Sequence edits to a minibinder against a clostridial M48 family peptidase

A tryptophan on one of the target's helices, next to an exposed strand edge, is the landmark of this site. The target is an M48 family peptidase from Clostridia, possibly a single domain of it, and the binder is a 77-residue miniprotein. All structures and binding effects described here are inferred by computation, and none has been observed experimentally.

Target sequence: MDYTLRFSNRRTLALQIQKDGSLLVLAPFFTSRERIECFVEEKSLWIEKARKQMQKRRKYPEDPEEIRRLVVKAKELLPQRVAFYSEKMGLKPQRISITKAKTRFGSCSSKKTISFSCFLLLYPPEAVDYVVVHELAHLKYMNHQKEFYRLIEQLMPDYKKRRALLKE

Starting binder: QSYYNEDYEEYEPVLRLTEDGQLDVNKGVREDGTMYVFVVRVDEDDDIFEALMDADRVEVPEGMSYEEALEWVDSLQ

A model of the two together, with the target as the first chain:
């Protein structure tokens, strides 16, 4: 099995599947070739599964002009949804930021900036609203504890159904 | 008001298996230009995209390079 090998000051072996499906092996200094090859062989089923998972990731537009149009739409739509739920929840962000993140739909900073990927608009409106409520809830609860989900469920009893739309 | 952060970028995500578990590792740039890495720890059998909304995030200590941050993430085992 082909792989790139990188030695570093780490304690354990690790495998990394990159976007193009290539395998990188991360090894502690002085790890024997035999141990590395044994580890790669031992994890061959994981390697194949991980490559399939990387290929299943939703493909977003790559055309810069299409992305720019999504950003414009997001800057118009998402503040309206935030304002609607902010009032219902009694939680107001300091700032709304639009990004091109492909690996997450939103985030909340300690300075109360909530951020949203423009690619969120590729999803159903019910899922968009769930992400809005999710990030607003972080203004009160930074971690995903029971109180965090209770706050969301109070507003959106169907939040699990809405969340499920994000995987399809 | 809302704004678009031209400097807020995420690098391509990578899937990493350590001897102790599976990680989805991501890199971004904050509004002030500082780099961060965030990590989602997932079970080996989980769908990574399904887990992303519910996972707690681990941010990198300030001042690390991306390569240093990736190695630092491994030390959280």
């Amino acid at each position: 099995m082909d792989y790139t090998l990188r030695f570093s000051n780490r304690r354990t072996l690790a495998l990394q599947i990159q976007k193009d499906g290539s395998l990188l092996v991360l090894a502690p200094f002085f790890t024997s070739r035999e141990r590395i090859e044994c580890f790669v062989e031992e994890k061959s089923l994981w390697i194949e599964k991980a490559r399939k998972q990387m290929q299943k990731r939703r493909k977003y537009p790559e055309d810069p002009e299409e992305i720019r149009r999504l950003v414009v739409k997001a800057k118009e739509l998402l503040p309206q949804r935030v304002a609607f739920y902010s009032e219902k929840m009694g939680l107001k962000p300091q700032r709304i930021s639009i990004t091109k993140a492909k690996t997450r739909f939103g985030s909340c900073s300690s300075k109360k900036t909530i951020s949203f990927s423009c690619f969120l608009l590729l999803y159903p409106p019910e899922a968009v609203d769930y992400v809005v409520v999710h990030e607003l809830a972080h203004l009160k609860y930074m971690n995903h504890q029971k109180e965090f989900y209770r706050l969301i469920e109070q507003l959106m009893p169907d939040y699990k159904k809405r969340r499920a739309l994000l995987k399809e | 008001q809302s704004y678009y952060n031209e400097d807020y970028e995420e690098y391509e995500p990578v899937l990493r298996l350590t001897e102790d578990g599976q990680l989805d590792v991501n890199k971004g740039v904050r509004e002030d230009g500082t780099m961060y890495v965030f990590v989602v720890r997932v079970d080996e059998d989980d769908d990574i995209f399904e887990a992303l909304m519910d996972a707690d995030r681990v941010e990198v200590p300030e001042g690390m390079s991306y390569e240093e941050a990736l190695e630092w993430v491994d030390s959280l085992q």

At the start, the binder's N-terminal loop pairs with the target strand at Ile96 and Ile98. Its second strand pairs with target Leu15 and Ile17 and lays leucines against the landmark, Trp46. Its first helix reaches target His134, His144 and Lys167. Every edit below is to the binder, and each mutant is made from, and compared with, the best design so far.

(1) The edit p.Glu71Gly removes a side chain from the binder's second helix that has no steady contact with the target. The mutant ranks about level with the starting design, which is retained. Gly71 makes no steady contact either, while binder Glu10 gains packing against target Thr103. Glycine usually weakens a helix, but any such cost does not show here.

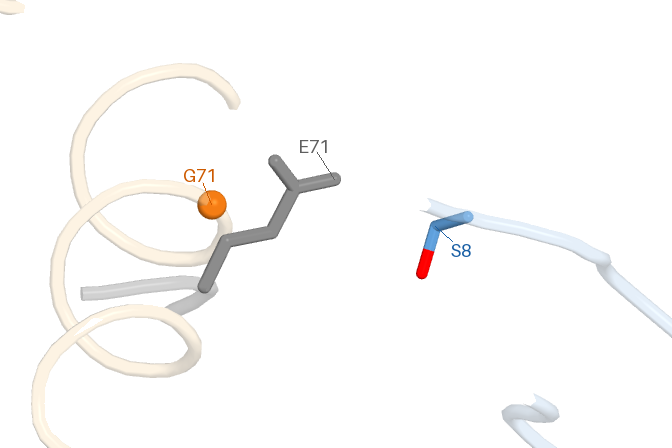
The p.Glu71Gly edit near target Ser8, with the old side chain in gray, the new one in orange and target residues in blue. Only one of the repeated predictions is pictured each time, with dashes for its possible hydrogen bonds; the text follows the consensus of the predictions, so the two can differ.

(2) This mutant combines p.Tyr4Asn, p.Arg16Tyr and p.Leu17Ser. Tyr4, in the N-terminal loop, rests on target Val71, Lys75 and Lys100 and hydrogen-bonds to the last. On the second strand, Arg16 lies against target Ala14 and Leu26, near the like charge of Arg10, and hydrogen-bonds to Gln16; Leu17 pairs with target Leu15 and covers Lys43 and Trp46. The mutant is predicted to bind worse and is dropped. It cannot be placed reliably on the target, so its contacts are unknown. Small polar residues at positions 4 and 17 probably give up useful nonpolar surface, though no single edit can be blamed.

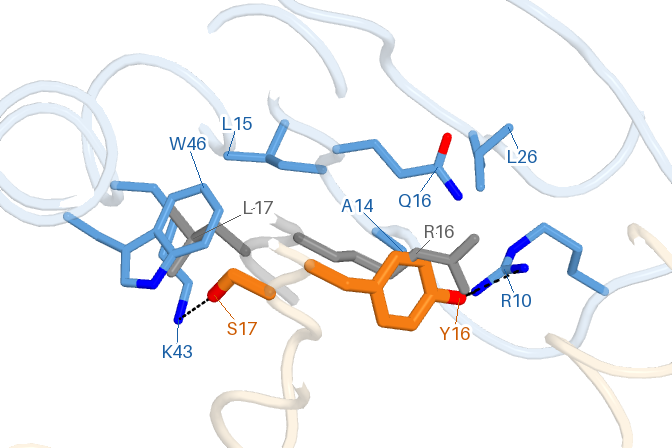
The p.Arg16Tyr and p.Leu17Ser edits with target Arg10, Ala14, Leu15, Gln16, Leu26, Lys43 and Trp46.

(3) In the first helix, p.Leu52Gln replaces a leucine that only grazes target Thr103. Computed binding is essentially unchanged, and the edit is not kept. Gln52 brushes target Thr103 and Arg104, and binder Tyr8 picks up target Lys100. So marginal a side chain appears to accept either polar or nonpolar character.

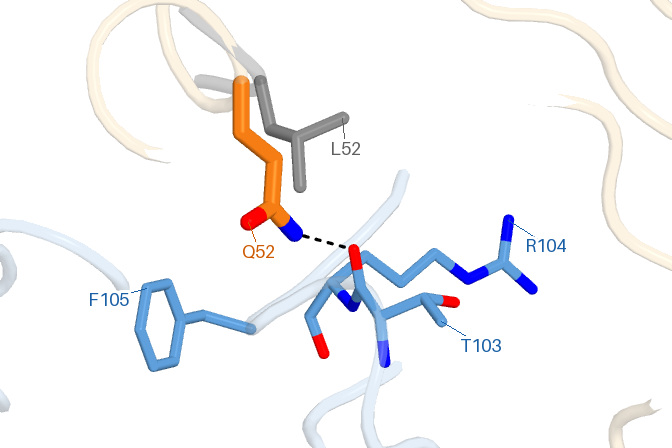
The p.Leu52Gln edit beside target Thr103, Arg104 and Phe105.

(4) The edit p.Phe49Asp, also in the first helix, removes a ring that lies against target Arg57. It is predicted to stabilize the complex, and this mutant becomes the best design so far. Asp49 forms salt bridges with target Lys56 and Lys167, hydrogen-bonds to Gln53 and touches Phe105. Binder Glu50 leaves target Lys167 for Tyr130, His144 and Tyr149, while binder Met53 loses target Phe105. A carboxylate probably suits these basic surroundings better than a phenyl ring, and because the edit is made alone, the gain belongs to it.

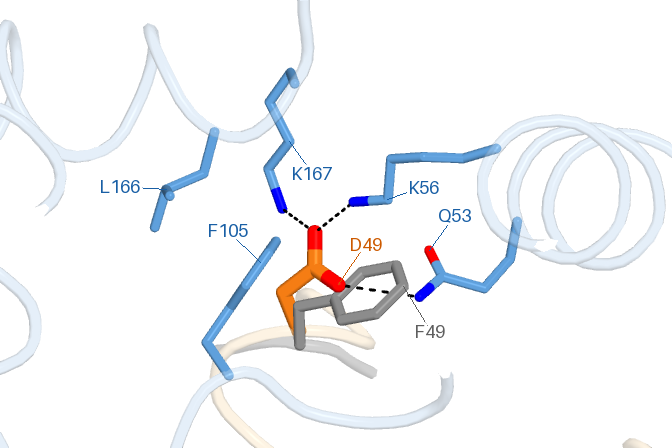
The p.Phe49Asp edit with target Gln53, Lys56, Phe105, Leu166 and Lys167, the old binder overlaid on the new pose.

(5) The edits p.Glu10Tyr, p.Val14Met and p.Thr18Met come together. Glu10, on the first strand, has no steady target contact in the best design so far. On the second strand, Val14 sits against target Gln16, and Thr18 lightly touches target Arg10, Leu13 and Ala14. The mutant ranks lower and is set aside. The model finds no dependable pose for it. Methionines may support the pairing strand less well than the β-branched residues they replace, but the contacts do not establish a cause.

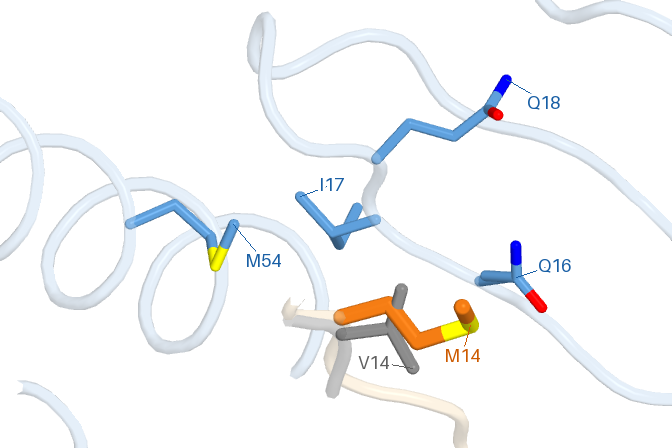
The p.Val14Met edit with target Gln16, Ile17, Gln18 and Met54.

(6) The edit p.Glu10Pro changes the same unengaged first-strand glutamate on its own. The ranking hardly moves, so Glu10 stays. Pro10 also has no steady partner, and binder Glu50 loses its packing on target His144. Tolerance of proline suggests that this design needs neither the charge nor the backbone NH at position 10.

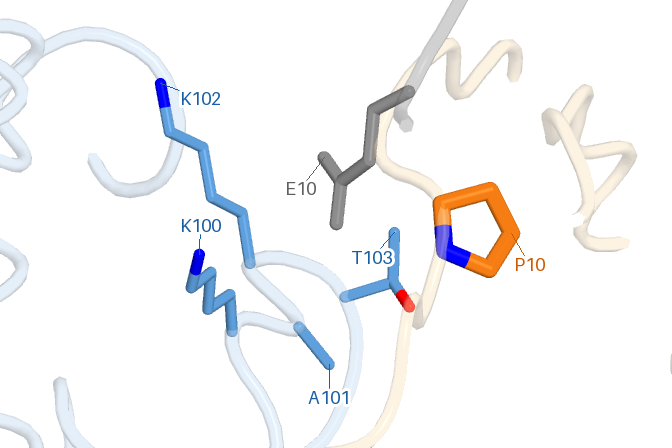
The p.Glu10Pro edit near target Lys100, Ala101, Lys102 and Thr103.

(7) Here p.Glu6Asn and p.Glu10Ser replace glutamates without steady target contacts, in the N-terminal loop and first strand. With them, p.Leu17Ala shortens the leucine that packs against target Leu15, Lys43 and Trp46. Computed binding goes down, and the edits are discarded. No trustworthy pose emerges. As in mutant 2, a small residue at position 17 accompanies a decline, which points to lost cover over target Trp46, although removing negative charge near a basic target could also contribute.

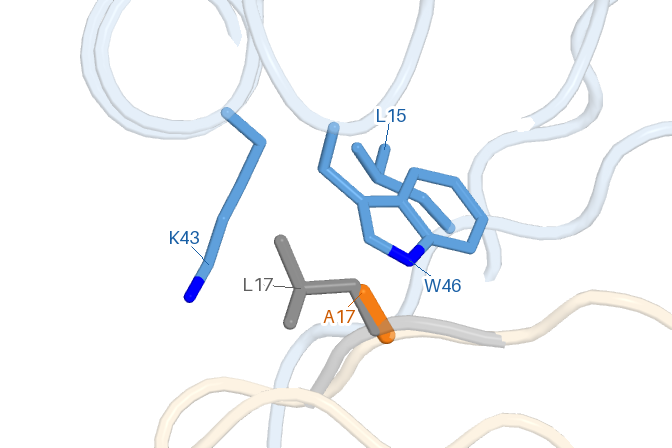
The p.Leu17Ala edit with target Leu15, Lys43 and Trp46.

(8) This mutant carries p.Glu10Trp, p.Glu19Leu and p.Phe38Trp. Glu10 has no steady partner. Glu19, in the loop after the second strand, touches target Thr12 and forms a salt bridge with Arg35, while Phe38, on the fourth strand, leans on target Arg104. Together the edits are predicted to destabilize the complex greatly, and none is retained. The binder's position is uncertain. Leucine cannot keep the salt bridge, and the tryptophans may crowd the fold or the interface; these effects cannot be separated.

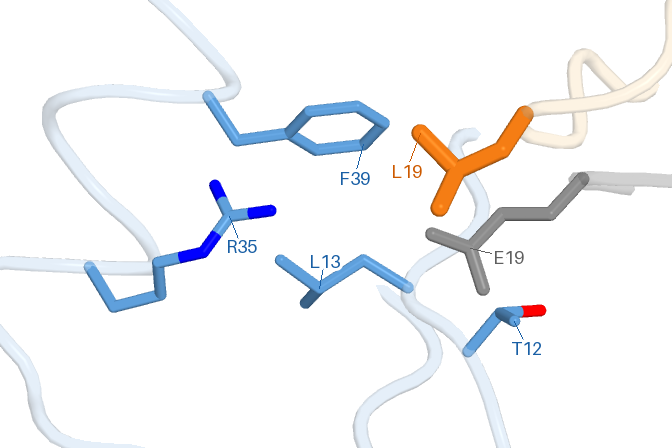
The p.Glu19Leu edit with target Thr12, Leu13, Arg35 and Phe39.

(9) The edits are p.Glu10Lys, p.Arg16Tyr and p.Asp54Tyr. The first reverses the charge of the unengaged Glu10. Arg16 contacts target Gln16 and Leu26 near Arg10, and Asp54, in the first helix, hydrogen-bonds to target His138 and His144. This mutant ranks far lower and is rejected. It yields no reliable pose. Tyrosine may be too bulky among the histidines, and lysine faces a surface already rich in positive charge. Tyr16 has now appeared in two declining mutants, each time with other edits, so relieving the like-charge pairing this way shows no benefit.

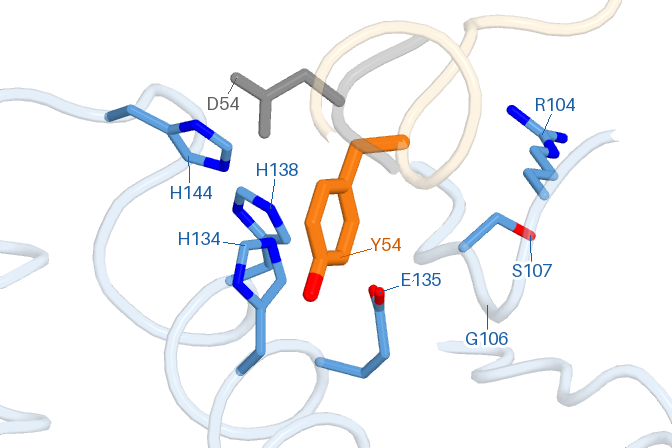
The p.Asp54Tyr edit near target Arg104, His134, Glu135, His138 and His144, the mutant overlaid on the earlier design's pose.

(10) The edit p.Tyr8Phe alters a loop residue resting on target Thr99, while p.Glu50Leu and p.Asp54Gln neutralize first-helix acids. Glu50 hydrogen-bonds to target Tyr130 and Tyr149, touches His144 and forms a salt bridge with Arg163; Asp54 engages target His138 and His144. The mutant is predicted to bind about equally well and is not adopted. The pose shifts. Phe8 reaches target Ala101 and Arg104 as well as Thr99, Leu50 lies along target Arg163 and Lys167, and Gln54 hydrogen-bonds to Arg163 and, through the backbone, to His144. Binder Glu10 engages target Thr103, while binder Glu44 and Asp47 lose salt bridges. The new contacts seem to offset the lost ones.

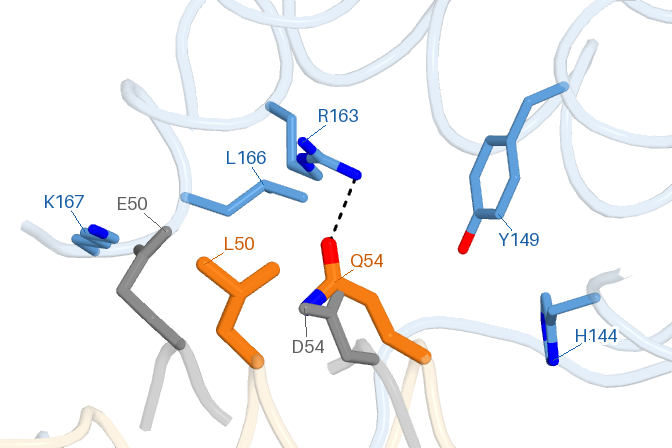
The p.Glu50Leu and p.Asp54Gln edits with target His144, Tyr149, Arg163, Leu166 and Lys167, the old binder overlaid on the new pose.

(11) This mutant joins p.Glu44Lys, p.Ile48Leu and p.Glu50Gln. Glu44, in the loop before the first helix, has a salt bridge with target Lys43 and a backbone hydrogen bond to Lys49. Within the helix, Ile48 touches target Gln53, and Glu50 engages target Tyr130, His144, Tyr149 and Arg163. Computed binding goes down, so the best design so far stands. Lys44 has no steady contact, Leu48 moves to target Lys49 and Ala50, and Gln50 is left with a hydrogen bond to target Arg163. Binder Asp49 also loses target Phe105 and Lys167. Since mutant 10 tolerates a neutral position 50, charge reversal at position 44, beside target lysines, is the likelier cause, though it is not tested alone.

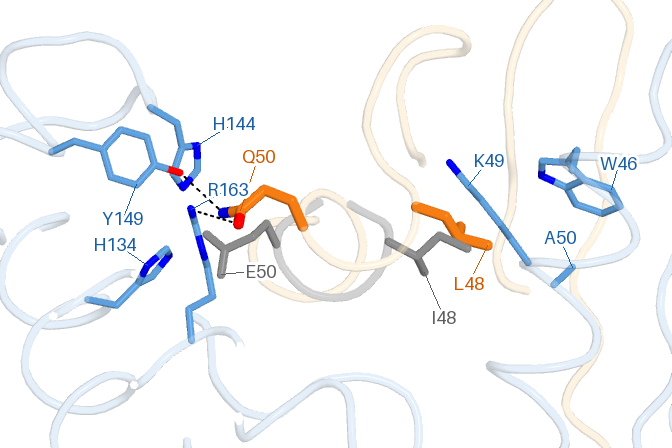
The p.Glu50Gln and p.Ile48Leu edits with target Trp46, Lys49, Ala50, His144, Tyr149 and Arg163.

(12) The edits p.Lys27Asn and p.Glu31Gln change third-strand residues that lack steady target contacts. The accompanying p.Met53Glu replaces a first-helix methionine lying against target Gly106, Val131 and His134. The mutant ranks far higher and becomes the best design so far. In a shifted pose, Gln31 hydrogen-bonds to target Ser107, Ser115 and the Thr113 backbone and packs against Ser109. Asn27 only brushes target Thr103 and Arg104, and Glu53 only brushes His134 and Leu166. Binder Tyr3, Tyr8 and Glu10 gain packing, whereas binder Gln22 leaves target Trp46 and binder Asp24 leaves target Arg57. An amide that both donates and accepts hydrogen bonds plausibly suits the serine-rich strands, and the more negative net charge may help, but the edits share the credit.

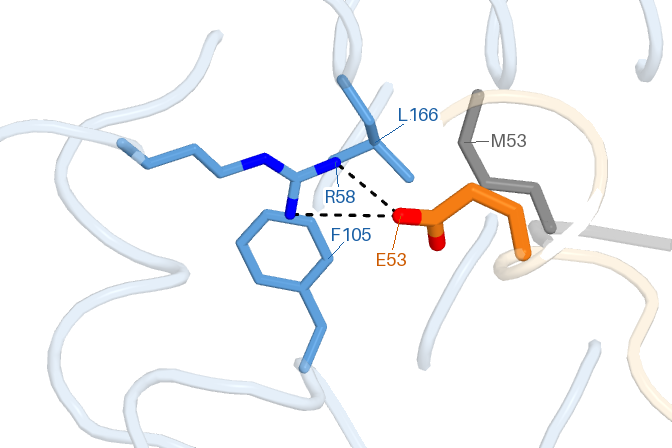
The p.Met53Glu edit with target Arg58, Phe105 and Leu166, the old binder overlaid on the new pose.

(13) The edit p.Leu15Asn affects a second-strand residue that pairs with target Ile17 and packs against Trp46, Ala50, Gln53 and Met54. Predicted binding is much the same, and Leu15 is kept. The pose shifts, leaving Asn15 in faint contact with target Leu15, Gln16 and Trp46. The binder's N-terminal residues rearrange, gaining some contacts along target Arg95 to Ser97 and losing others, including Lys75 and Pro79. The contacts do not explain why giving up such a well-packed leucine costs so little.

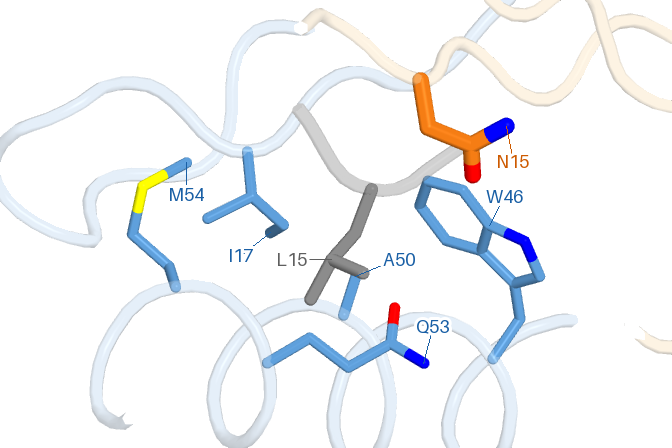
The p.Leu15Asn edit with target Ile17, Trp46, Ala50, Gln53 and Met54.

(14) This mutant combines p.Glu12Asp, p.Thr18Asp and p.Asn26Phe. Glu12, in a loop, forms a salt bridge with target Lys19. Thr18, on the second strand, skims target Arg10, Thr12, Leu13, Ala14 and Phe39, and Asn26, on the third, has no steady contact. The mutant is predicted to bind far better and is carried forward. Asp12 preserves the Lys19 bridge, Asp18 gains a salt bridge with target Arg10 and a hydrogen bond to Thr12, and Phe26 has no steady partner. The N-terminal loop also resettles, with binder Ser2 meeting target Ile96 and the Lys75 backbone. Asp18 offers the clearest explanation and may also ease the repulsion between binder Arg16 and target Arg10, but its share is not isolated.

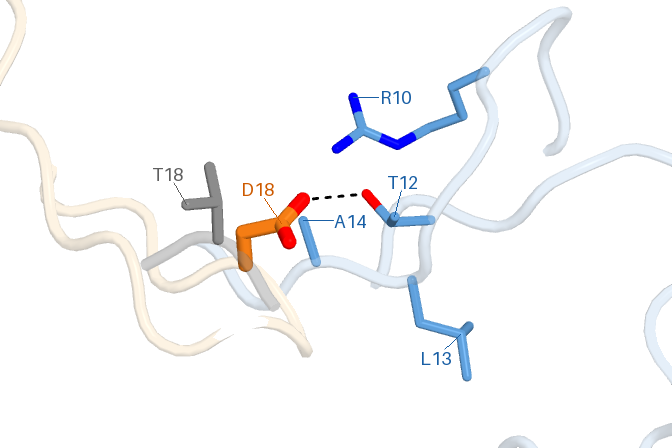
The p.Thr18Asp edit with target Arg10, Thr12, Leu13 and Ala14.

(15) The edit p.Tyr3Met replaces an N-terminal loop residue that lies along target Arg95, Ile96 and Ser97 and makes backbone hydrogen bonds with Ile96 and Ile98. The mutant ranks about the same, and Tyr3 remains. Met3 packs against target Pro79 and Ile96 without those backbone bonds, while binder Ser2 and Tyr4 lose contacts. Another large, mostly nonpolar side chain apparently serves about as well through different packing.

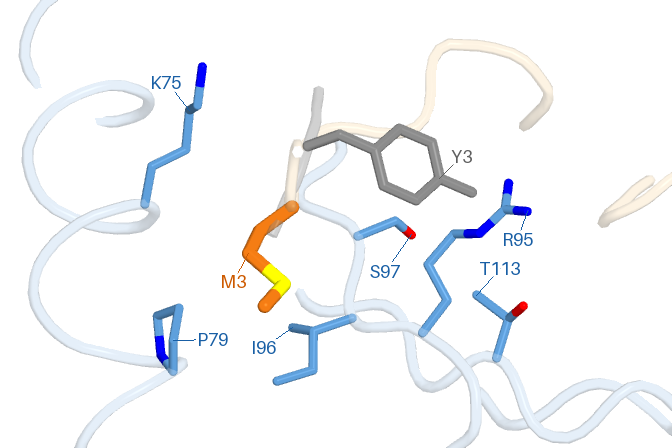
The p.Tyr3Met edit with target Lys75, Pro79, Arg95, Ile96, Ser97 and Thr113.

The best design overall is mutant 14, which ranks far higher than the start and has a confidently predicted interface. It carries p.Glu12Asp, p.Thr18Asp, p.Asn26Phe, p.Lys27Asn, p.Glu31Gln, p.Phe49Asp and p.Met53Glu.

Final binder: QSYYNEDYEEYDPVLRLDEDGQLDVFNGVRQDGTMYVFVVRVDEDDDIDEALEDADRVEVPEGMSYEEALEWVDSLQ

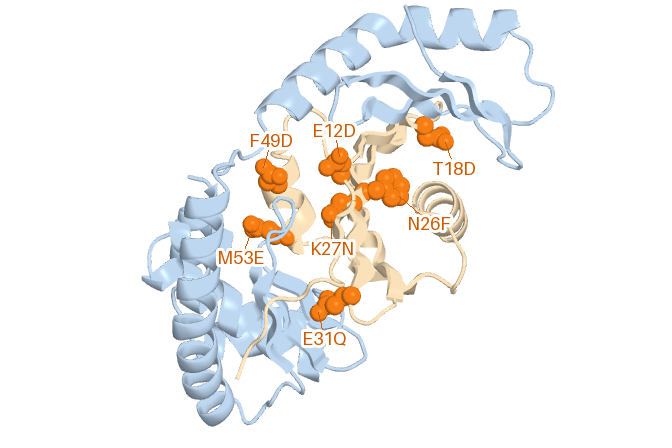
The final complex, with the target in pale blue, the binder in pale orange and side chains that differ from the start as orange spheres.

The predictions favor a binder that pairs with the target's strand edges at Leu13 to Ile17 and Ile96 to Ile98, and that sets acids against the surrounding basic residues. In the final model, binder Asp12 meets target Lys19, Asp18 meets Arg10, Glu19 meets Arg35 and Glu44 meets Lys49. Binder Asp49 and Glu53 now face target Arg57 and Arg58, respectively. Only Asp49 is shown to help on its own, and its partners change with the pose. The models also favor a leucine-sized nonpolar side chain at binder position 17, over target Trp46, and a neutral amide at position 31, against target Ser107 and Ser115. Binder positions 3, 10, 15, 52 and 71 each tolerate the single substitution tried, and positions 50 and 54 can lose their charge together with the p.Tyr8Phe edit. The changes to avoid, all judged from combined edits, are shrinking Leu17 or Tyr4, turning acids into lysines, removing the Glu19 carboxylate, and placing tyrosine at position 16 or 54.